# Fitting a minibinder to a Colwellia thioesterase

A protein surface that mixes charged side chains, small nonpolar patches and exposed loop backbone poses a chemical problem: a binder must compensate for the water it displaces from each polar group while still fitting closely. Such a site occurs on the Tol-pal system-associated acyl-CoA thioesterase from Colwellia, here the target of a 64-residue helical minibinder. All structures and binding effects described are computed predictions, and none is a measurement.

Target sequence: MPNIKYDYPVRIYYEDTDAGGIVYHTNYLKFCERARTEWLRELNANQSFFLEQNIGLVVRRVEMDNTASAKLDDLLIVTSWISEFKRASLVFTQQISDENNKLICSVVVRIACVNLQLSKPCAIPEKILGALKRVS

Starting binder: SYDDLSKDAQLKYVLEKSRALAESRGVSEKTVQDILAFVAQIFREQGLGANDYKPVVDDWFELQ

Here is the predicted structure of the unmutated complex.
Amino acid sequence: MPNIKYDYPVRIYYEDTDAGGIVYHTNYLKFCERARTEWLRELNANQSFFLEQNIGLVVRRVEMDNTASAKLDDLLIVTSWISEFKRASLVFTQQISDENNKLICSVVVRIACVNLQLSKPCAIPEKILGALKRVS
Amino acid sequence: SYDDLSKDAQLKYVLEKSRALAESRGVSEKTVQDILAFVAQIFREQGLGANDYKPVVDDWFELQ
């Protein structure tokens, strides 16, 4: 199946940078999290849907590779796809590029579906399973 | 065949297979029960084919 990709633009603001105007690399993880959140929202899997079912999507592992710097006022694009899809977990692969397609950062994020009351892994809800399969 | 079984019989089948697999891993009975609860929850939410229990049990260990 071809990977469906989701693009999320991020403008770099003063708050995202150090004193020299260079993006603090941990903020790339925040941009990636926003991108995943908005993509899931478009798939009808927003935060309130999960909260109502006492389910959380919990980051279990992050791998990050920083290949270039970004700076104040840059417009970055976070491109996301689901690179692994299991019954109780997902892997997102995410790449951040500038407007010239220069790769800034690559991230691989393993996310577990967790019952928040029990603190135990649980099934991805059947209601959203079809949407996730179509983009995987 | 498995596909001809009732949902209750299908669940019983996958739980028996999952128990045997979990026990073969040498974990406590508490952990076996946690694994069986996970398999049952997956079955009820998503359904399972006759051979799907093995990757589900493996996934439980990976998600710890």

The binder meets the site through helix 2, helix 3 and adjoining loops. Each mutant is made from, and compared with, the best design so far, called the reference. Residues belong to the binder unless identified as the target's.

## 1. Gln46Arg and Glu62Asp

The predicted effect of Gln46Arg with Glu62Asp on binding is strongly negative. In the reference, Gln46 of helix 2 hydrogen-bonds to the backbone of target Arg87 and Ile124, while Glu62 of helix 3 forms a salt bridge with target Lys86. The mutant cannot be placed reliably. Arginine may be repelled by target Arg87, and aspartate has less reach than glutamate, but their effects are not separated.

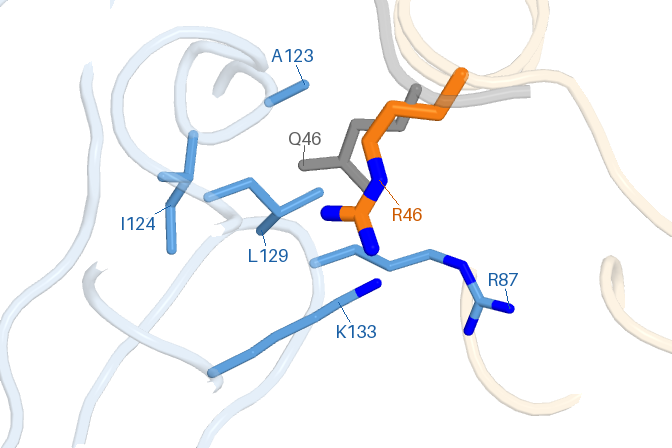
Gln46Arg near target Arg87, Ile124 and Leu129, with the old side chain gray, the new one orange and target residues blue. The close-ups each come from a single predicted structure, whose polar contacts are dashed; the discussion ignores those that don't recur across predictions.

## 2. Ile42Ala and Asp59Ser

Together, Ile42Ala and Asp59Ser push predicted binding sharply downward. Ile42 of helix 2 normally rests against target Arg87 and Ala123, and Asp59 of helix 3 pairs with target Lys86. No dependable binding mode emerges, plausibly because nonpolar bulk and a complementary charge disappear at once.

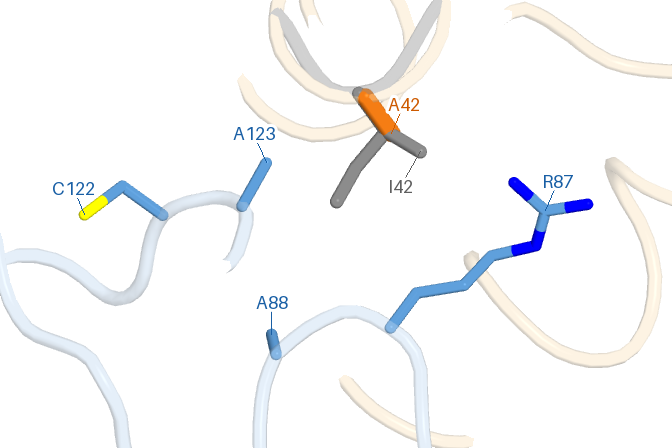
Ile42Ala, overlaid on the reference pose, near target Arg87 and Ala123.

## 3. Phe38Gln

The Phe38Gln mutation severely compromises predicted affinity. From helix 2, the phenyl ring covers target Ala88, Pro121 and Cys122. With glutamine, the binder's position becomes uncertain. This single change suggests that a flexible, polar amide is a poor cover for the nonpolar patch.

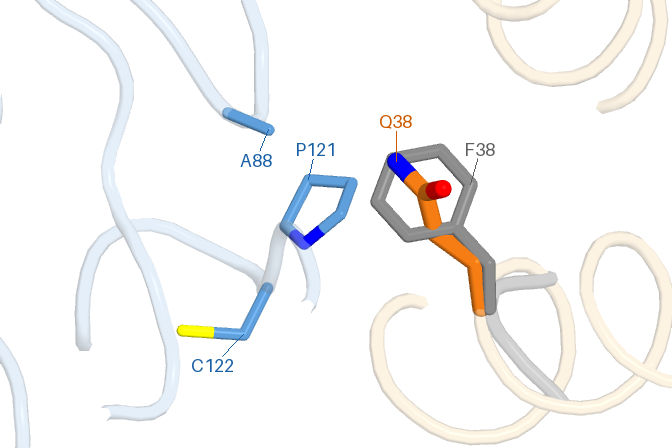
Phe38Gln, overlaid on the reference pose, near target Ala88, Pro121 and Cys122.

## 4. Gln41Met and Ile42Met

In this model, Gln41Met and Ile42Met appear to leave the binder much worse at binding. Gln41 of helix 2 lies against target Cys122 and Ala123 and hydrogen-bonds to the latter's backbone. Methionine is a weak hydrogen-bonding partner, and at position 42 it replaces a compact branch with a long, flexible chain. Either change could explain the absence of a convincing complex.

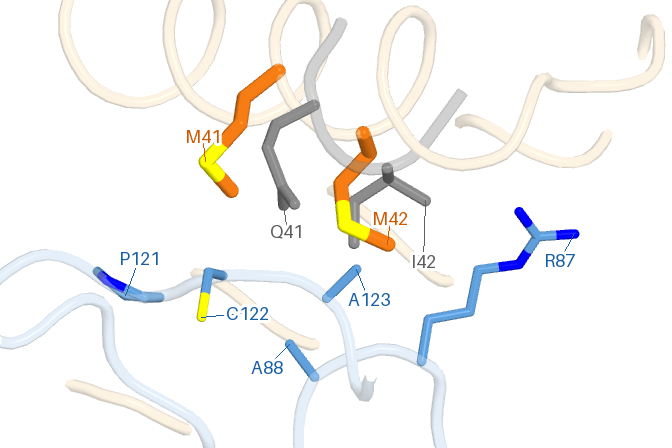
Gln41Met and Ile42Met near target Arg87, Cys122 and Ala123.

## 5. Gln41Ile and Ile42Met

With Gln41Ile and Ile42Met, the binder is predicted to rank far below the reference. Its placement is again unresolved. An isoleucine side chain cannot hydrogen-bond to target Ala123, but this mutant shares Ile42Met with the previous one, so position 41 need not be responsible.

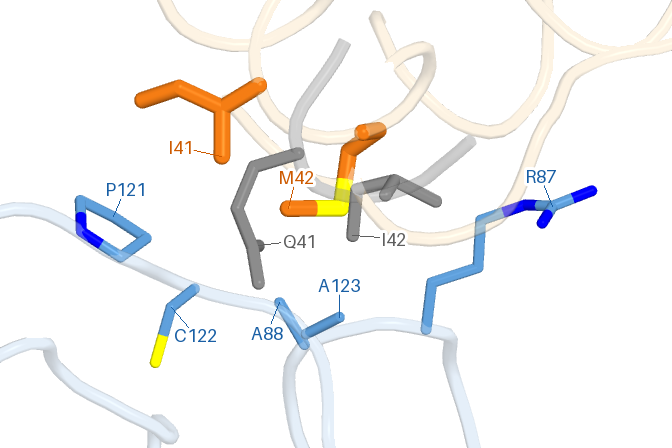
Gln41Ile and Ile42Met near target Arg87, Cys122 and Ala123.

## 6. Ile42Gln and Glu45Gln

The binder is changed by Ile42Gln and Glu45Gln. What follows for computed binding is a large impairment. Glu45 of helix 2 ordinarily lies along target Ala123, Pro125 and Glu126, hydrogen-bonding to the backbone of the last. The mutant yields no trustworthy contacts. Neutralizing Glu45 may weaken that bond, while Gln42 brings polarity into a packing position.

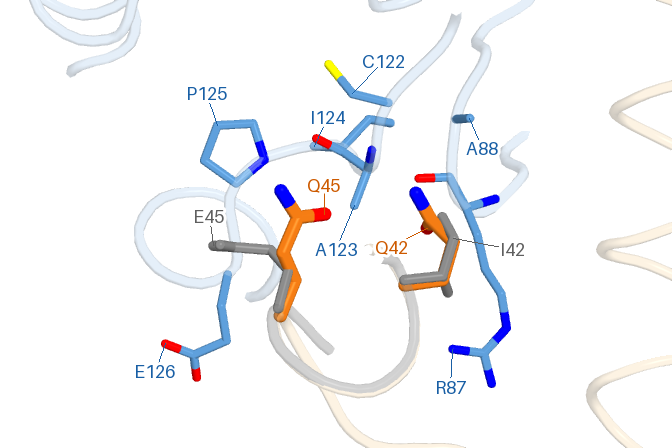
Ile42Gln and Glu45Gln, overlaid on the reference pose, near target Arg87, Ala123 and Glu126.

## 7. Ile42Asp

The modelled effect of Ile42Asp on binding is strongly negative. Isoleucine's packing against target Arg87 and Ala123 gives way to an ill-defined complex. Although a nearby arginine might seem to invite an acid, its side chain also has a hydrocarbon stem, and burying a charge here probably costs more than the attraction repays.

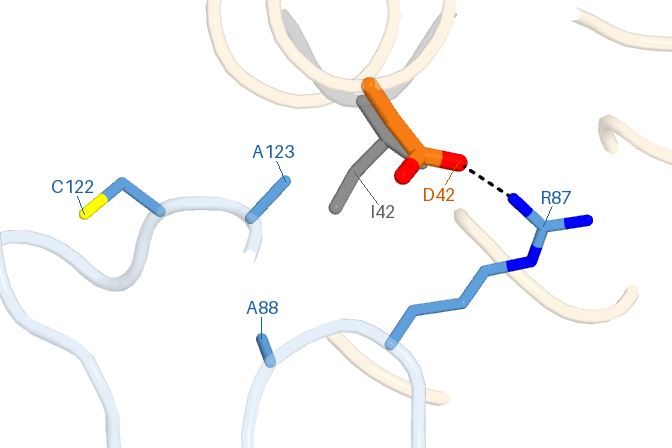
Ile42Asp near target Arg87, Ala88 and Ala123.

## 8. Asp59Glu

Asp59Glu pushes predicted binding upward. Aspartate forms a salt bridge with target Lys86. Glutamate instead lies along target Lys86, Arg87 and Ala88, hydrogen-bonding to the backbone of target Arg87, Ala88 and Ser89 and to that serine's side chain. One extra methylene apparently lets the carboxylate reach the loop's hydrogen-bond donors, outweighing the loss of Leu48 packing against target Arg87. This mutant becomes the reference.

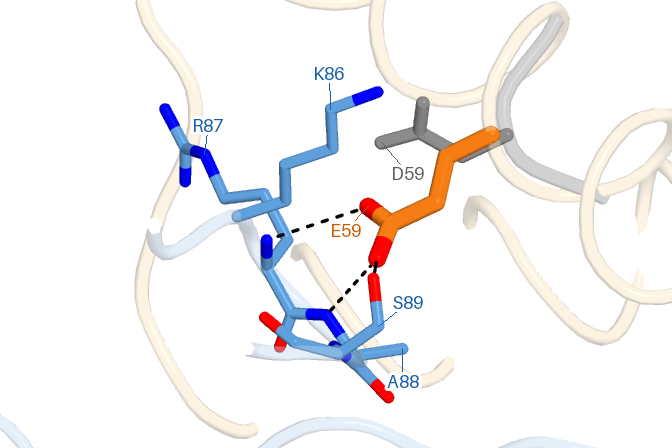
Asp59Glu near target Lys86, Arg87, Ala88 and Ser89.

## 9. Glu59His and Glu62Met

The Glu59His and Glu62Met mutations greatly compromise predicted affinity. Helix 3 loses both the carboxylate that holds the target loop and the one that pairs with target Lys86, and no reliable arrangement is found. Histidine probably cannot reproduce the hydrogen-bond network, and methionine cannot form a salt bridge.

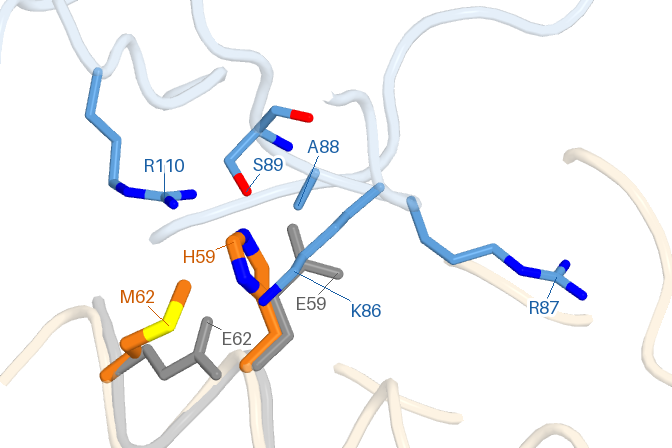
Glu59His and Glu62Met, overlaid on the reference pose, near target Lys86, Ser89 and Arg110.

## 10. Arg25Lys and Ala50Glu

In this model, Arg25Lys and Ala50Glu appear to leave the binder better at binding. Neither position 25, in helix 1, nor position 50, in the loop between helices 2 and 3, touches the target consistently before or after. Elsewhere, Leu63 loses its packing against target Ala88. The contacts do not explain the gain. Both mutations enter the reference.

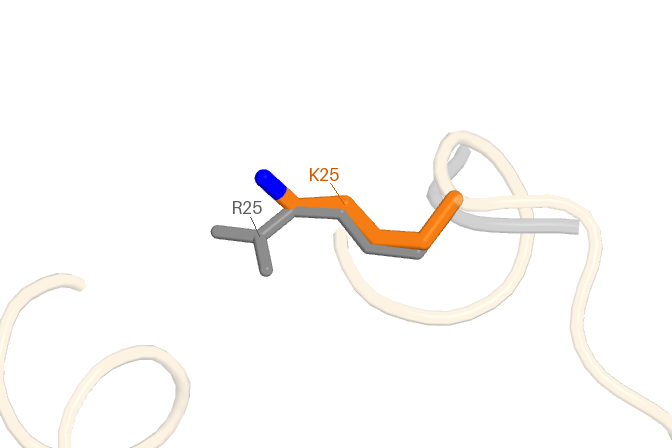
Arg25Lys, with no target residue near enough to draw.

## 11. Glu59Ile and Leu63Asn

With Glu59Ile and Leu63Asn, predicted binding falls far below that of the reference. Isoleucine lacks the oxygens through which Glu59 grips the target loop, and asparagine replaces the leucine that sits against target Ser89 and Pro121 at the end of helix 3. Either loss could account for the mutant's uncertain placement.

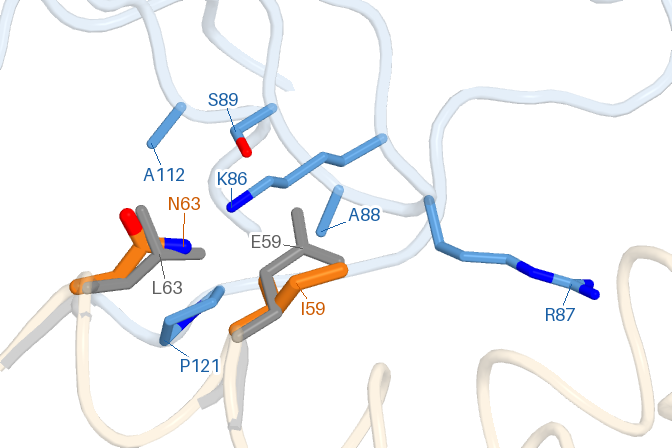
Glu59Ile and Leu63Asn, overlaid on the reference pose, near target Arg87, Ser89 and Pro121.

## 12. Lys30Arg and Leu63Gln

The binder receives Lys30Arg and Leu63Gln. A large impairment of predicted binding follows. Position 30, in helix 2, makes no persistent contact in either form. Gln63 keeps the main-chain hydrogen bond to target Arg60 and the packing against target Pro121, but loses contact with target Ser89. Meanwhile, Leu48 regains packing against target Arg87 as Glu59 loses it. A poorer fit at position 63 is the likelier cause, though it is not isolated.

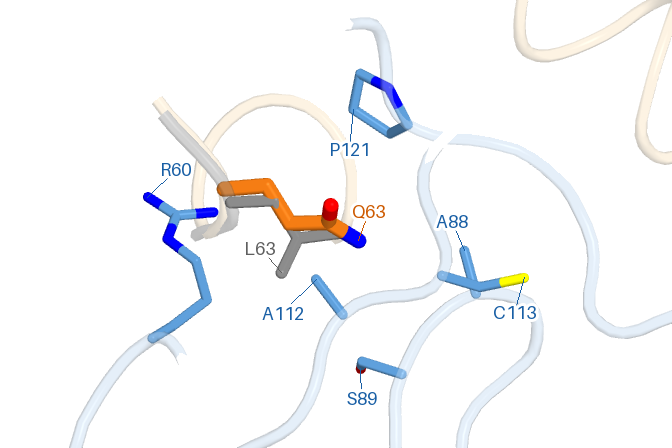
Leu63Gln near target Arg60, Ser89 and Pro121.

## 13. Lys30Ile and Glu62Lys

The computed effect of Lys30Ile with Glu62Lys on binding is strongly negative. Lys30 has no lasting contact to lose, whereas Glu62 pairs with target Lys86. The mutant has no well-defined bound position, possibly because charge reversal turns that attraction into repulsion.

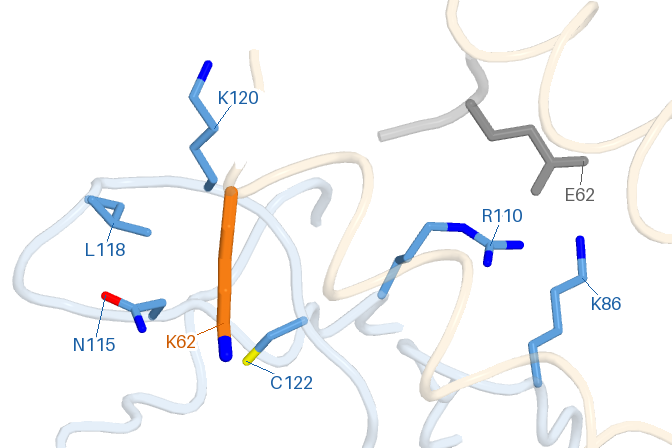
Glu62Lys, overlaid on the reference pose, with target Lys86, Arg110 and Lys120.

## 14. Leu48Gln and Glu59Val

Leu48Gln and Glu59Val drive expected binding steeply downward. Leu48, in the connecting loop, only grazes target Arg87, while Glu59 is hydrogen-bonded along target Arg87 to Ser89. The new complex is too uncertain to interpret, but valine's inability to make those bonds is the more plausible cause.

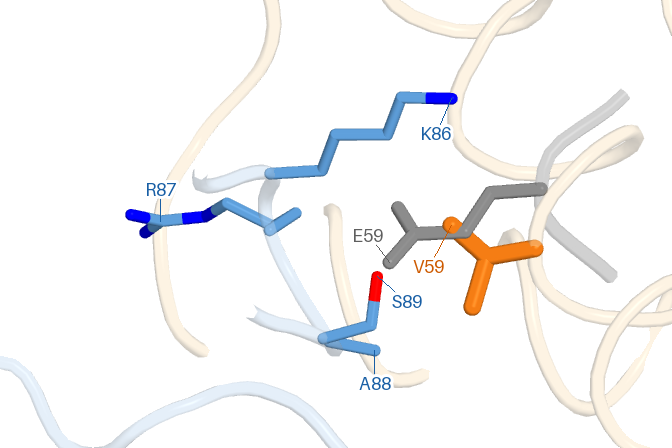
Glu59Val near target Lys86, Arg87, Ala88 and Ser89.

## 15. Gln41Asp and Ile42Val

The Gln41Asp and Ile42Val mutations boost predicted affinity. Asp41 retains contact with target Cys122 and the hydrogen bond to the backbone of target Ala123, though it no longer packs against that alanine. Val42, branched like isoleucine, still meets target Arg87 and Ala123. Elsewhere, Asp52 loses packing against target Arg87.

No new contact explains the gain. Shorter side chains may fit more easily, or added negative charge may suit this basic site. Both mutations join the reference.

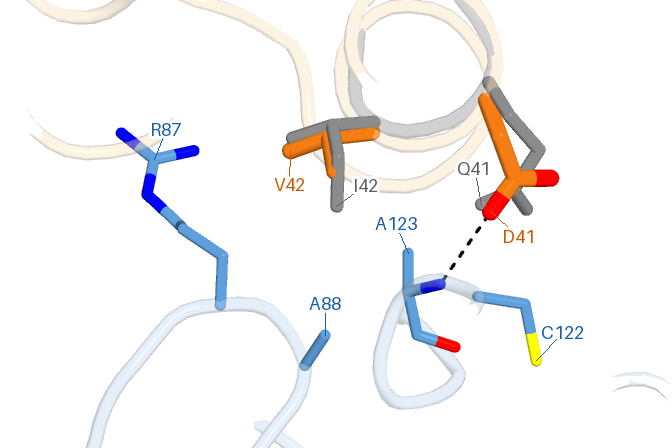
Gln41Asp and Ile42Val near target Arg87, Cys122 and Ala123.

## 16. Glu45Gln and Gln46Lys

In this model, Glu45Gln and Gln46Lys appear to leave the binder much worse at binding. Gln45 preserves the hydrogen bond to the backbone of target Glu126 but loses packing against target Pro125 and Glu126. Lys46 still touches target Leu129, yet forfeits glutamine's hydrogen bonds and approaches the like-charged target Lys133. Asp41 and Val42 also lose packing, suggesting that this stretch of helix 2 loosens.

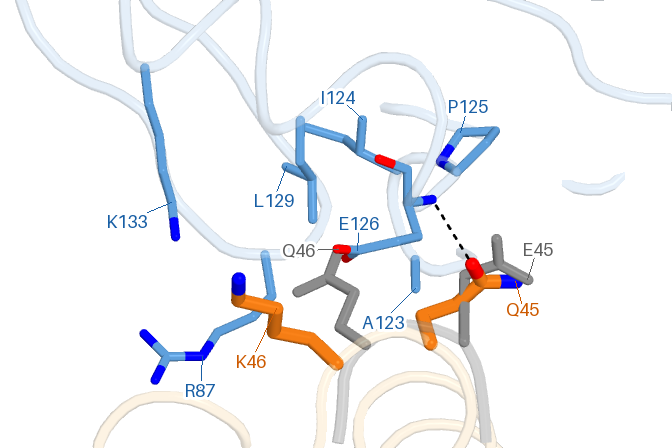
Glu45Gln and Gln46Lys near target Glu126, Leu129 and Lys133.

## 17. Val42Ile and Glu59Asp

With Val42Ile and Glu59Asp, the binder is expected to rank below the reference. Ile42 touches the same residues as valine, but Asp59 trades the loop hydrogen bonds for the original salt bridge with target Lys86. Leu48 and Asp52 recover packing against target Arg87, while Leu63 loses it against target Ala112. Together with mutant 8, this points to aspartate's shorter reach as the probable cause.

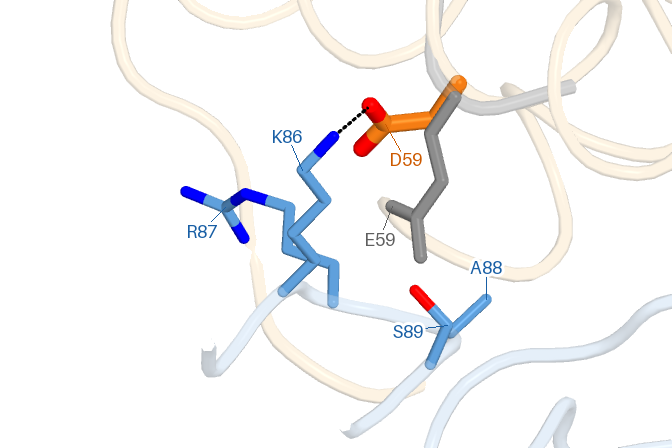
Glu59Asp near target Lys86, Arg87, Ala88 and Ser89.

## What the target wants from a binder

The best design is mutant 15, which carries Arg25Lys, Gln41Asp, Ile42Val, Ala50Glu and Asp59Glu. Its predicted binding is far better than that of the starting design, and its interface is modelled with confidence.

Final binder: SYDDLSKDAQLKYVLEKSRALAESKGVSEKTVQDILAFVADVFREQGLGENDYKPVVDEWFELQ

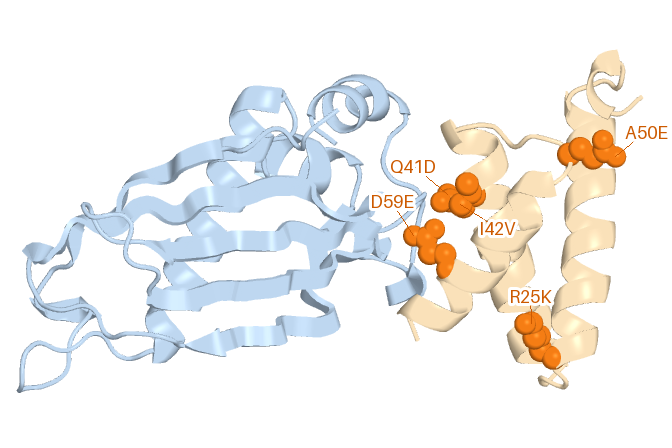
The final complex, with the target pale blue, the binder pale orange and side chains that differ from the start as orange spheres.

The predictions favor polar side chains that reach the target's backbone. Glu59, beside target Arg87 to Ser89, is the clearest case, while Asp41, Glu45 and Gln46 engage the stretch from target Ala123 to Glu126. They also favor nonpolar packing from an aromatic ring at 38, a compact branched residue at 42 and leucine at 63. Around these, Asp34, Asp52 and Glu62 pair with target Lys120, Arg87 and Lys86, respectively.

The predictions disfavor polar replacements at 38, 42 and 63, positive charge at 46 or 62, and loss of glutamate at 45 or 59. Only Phe38Gln, Ile42Asp and Asp59Glu are tested alone, so the other preferences are more tentative.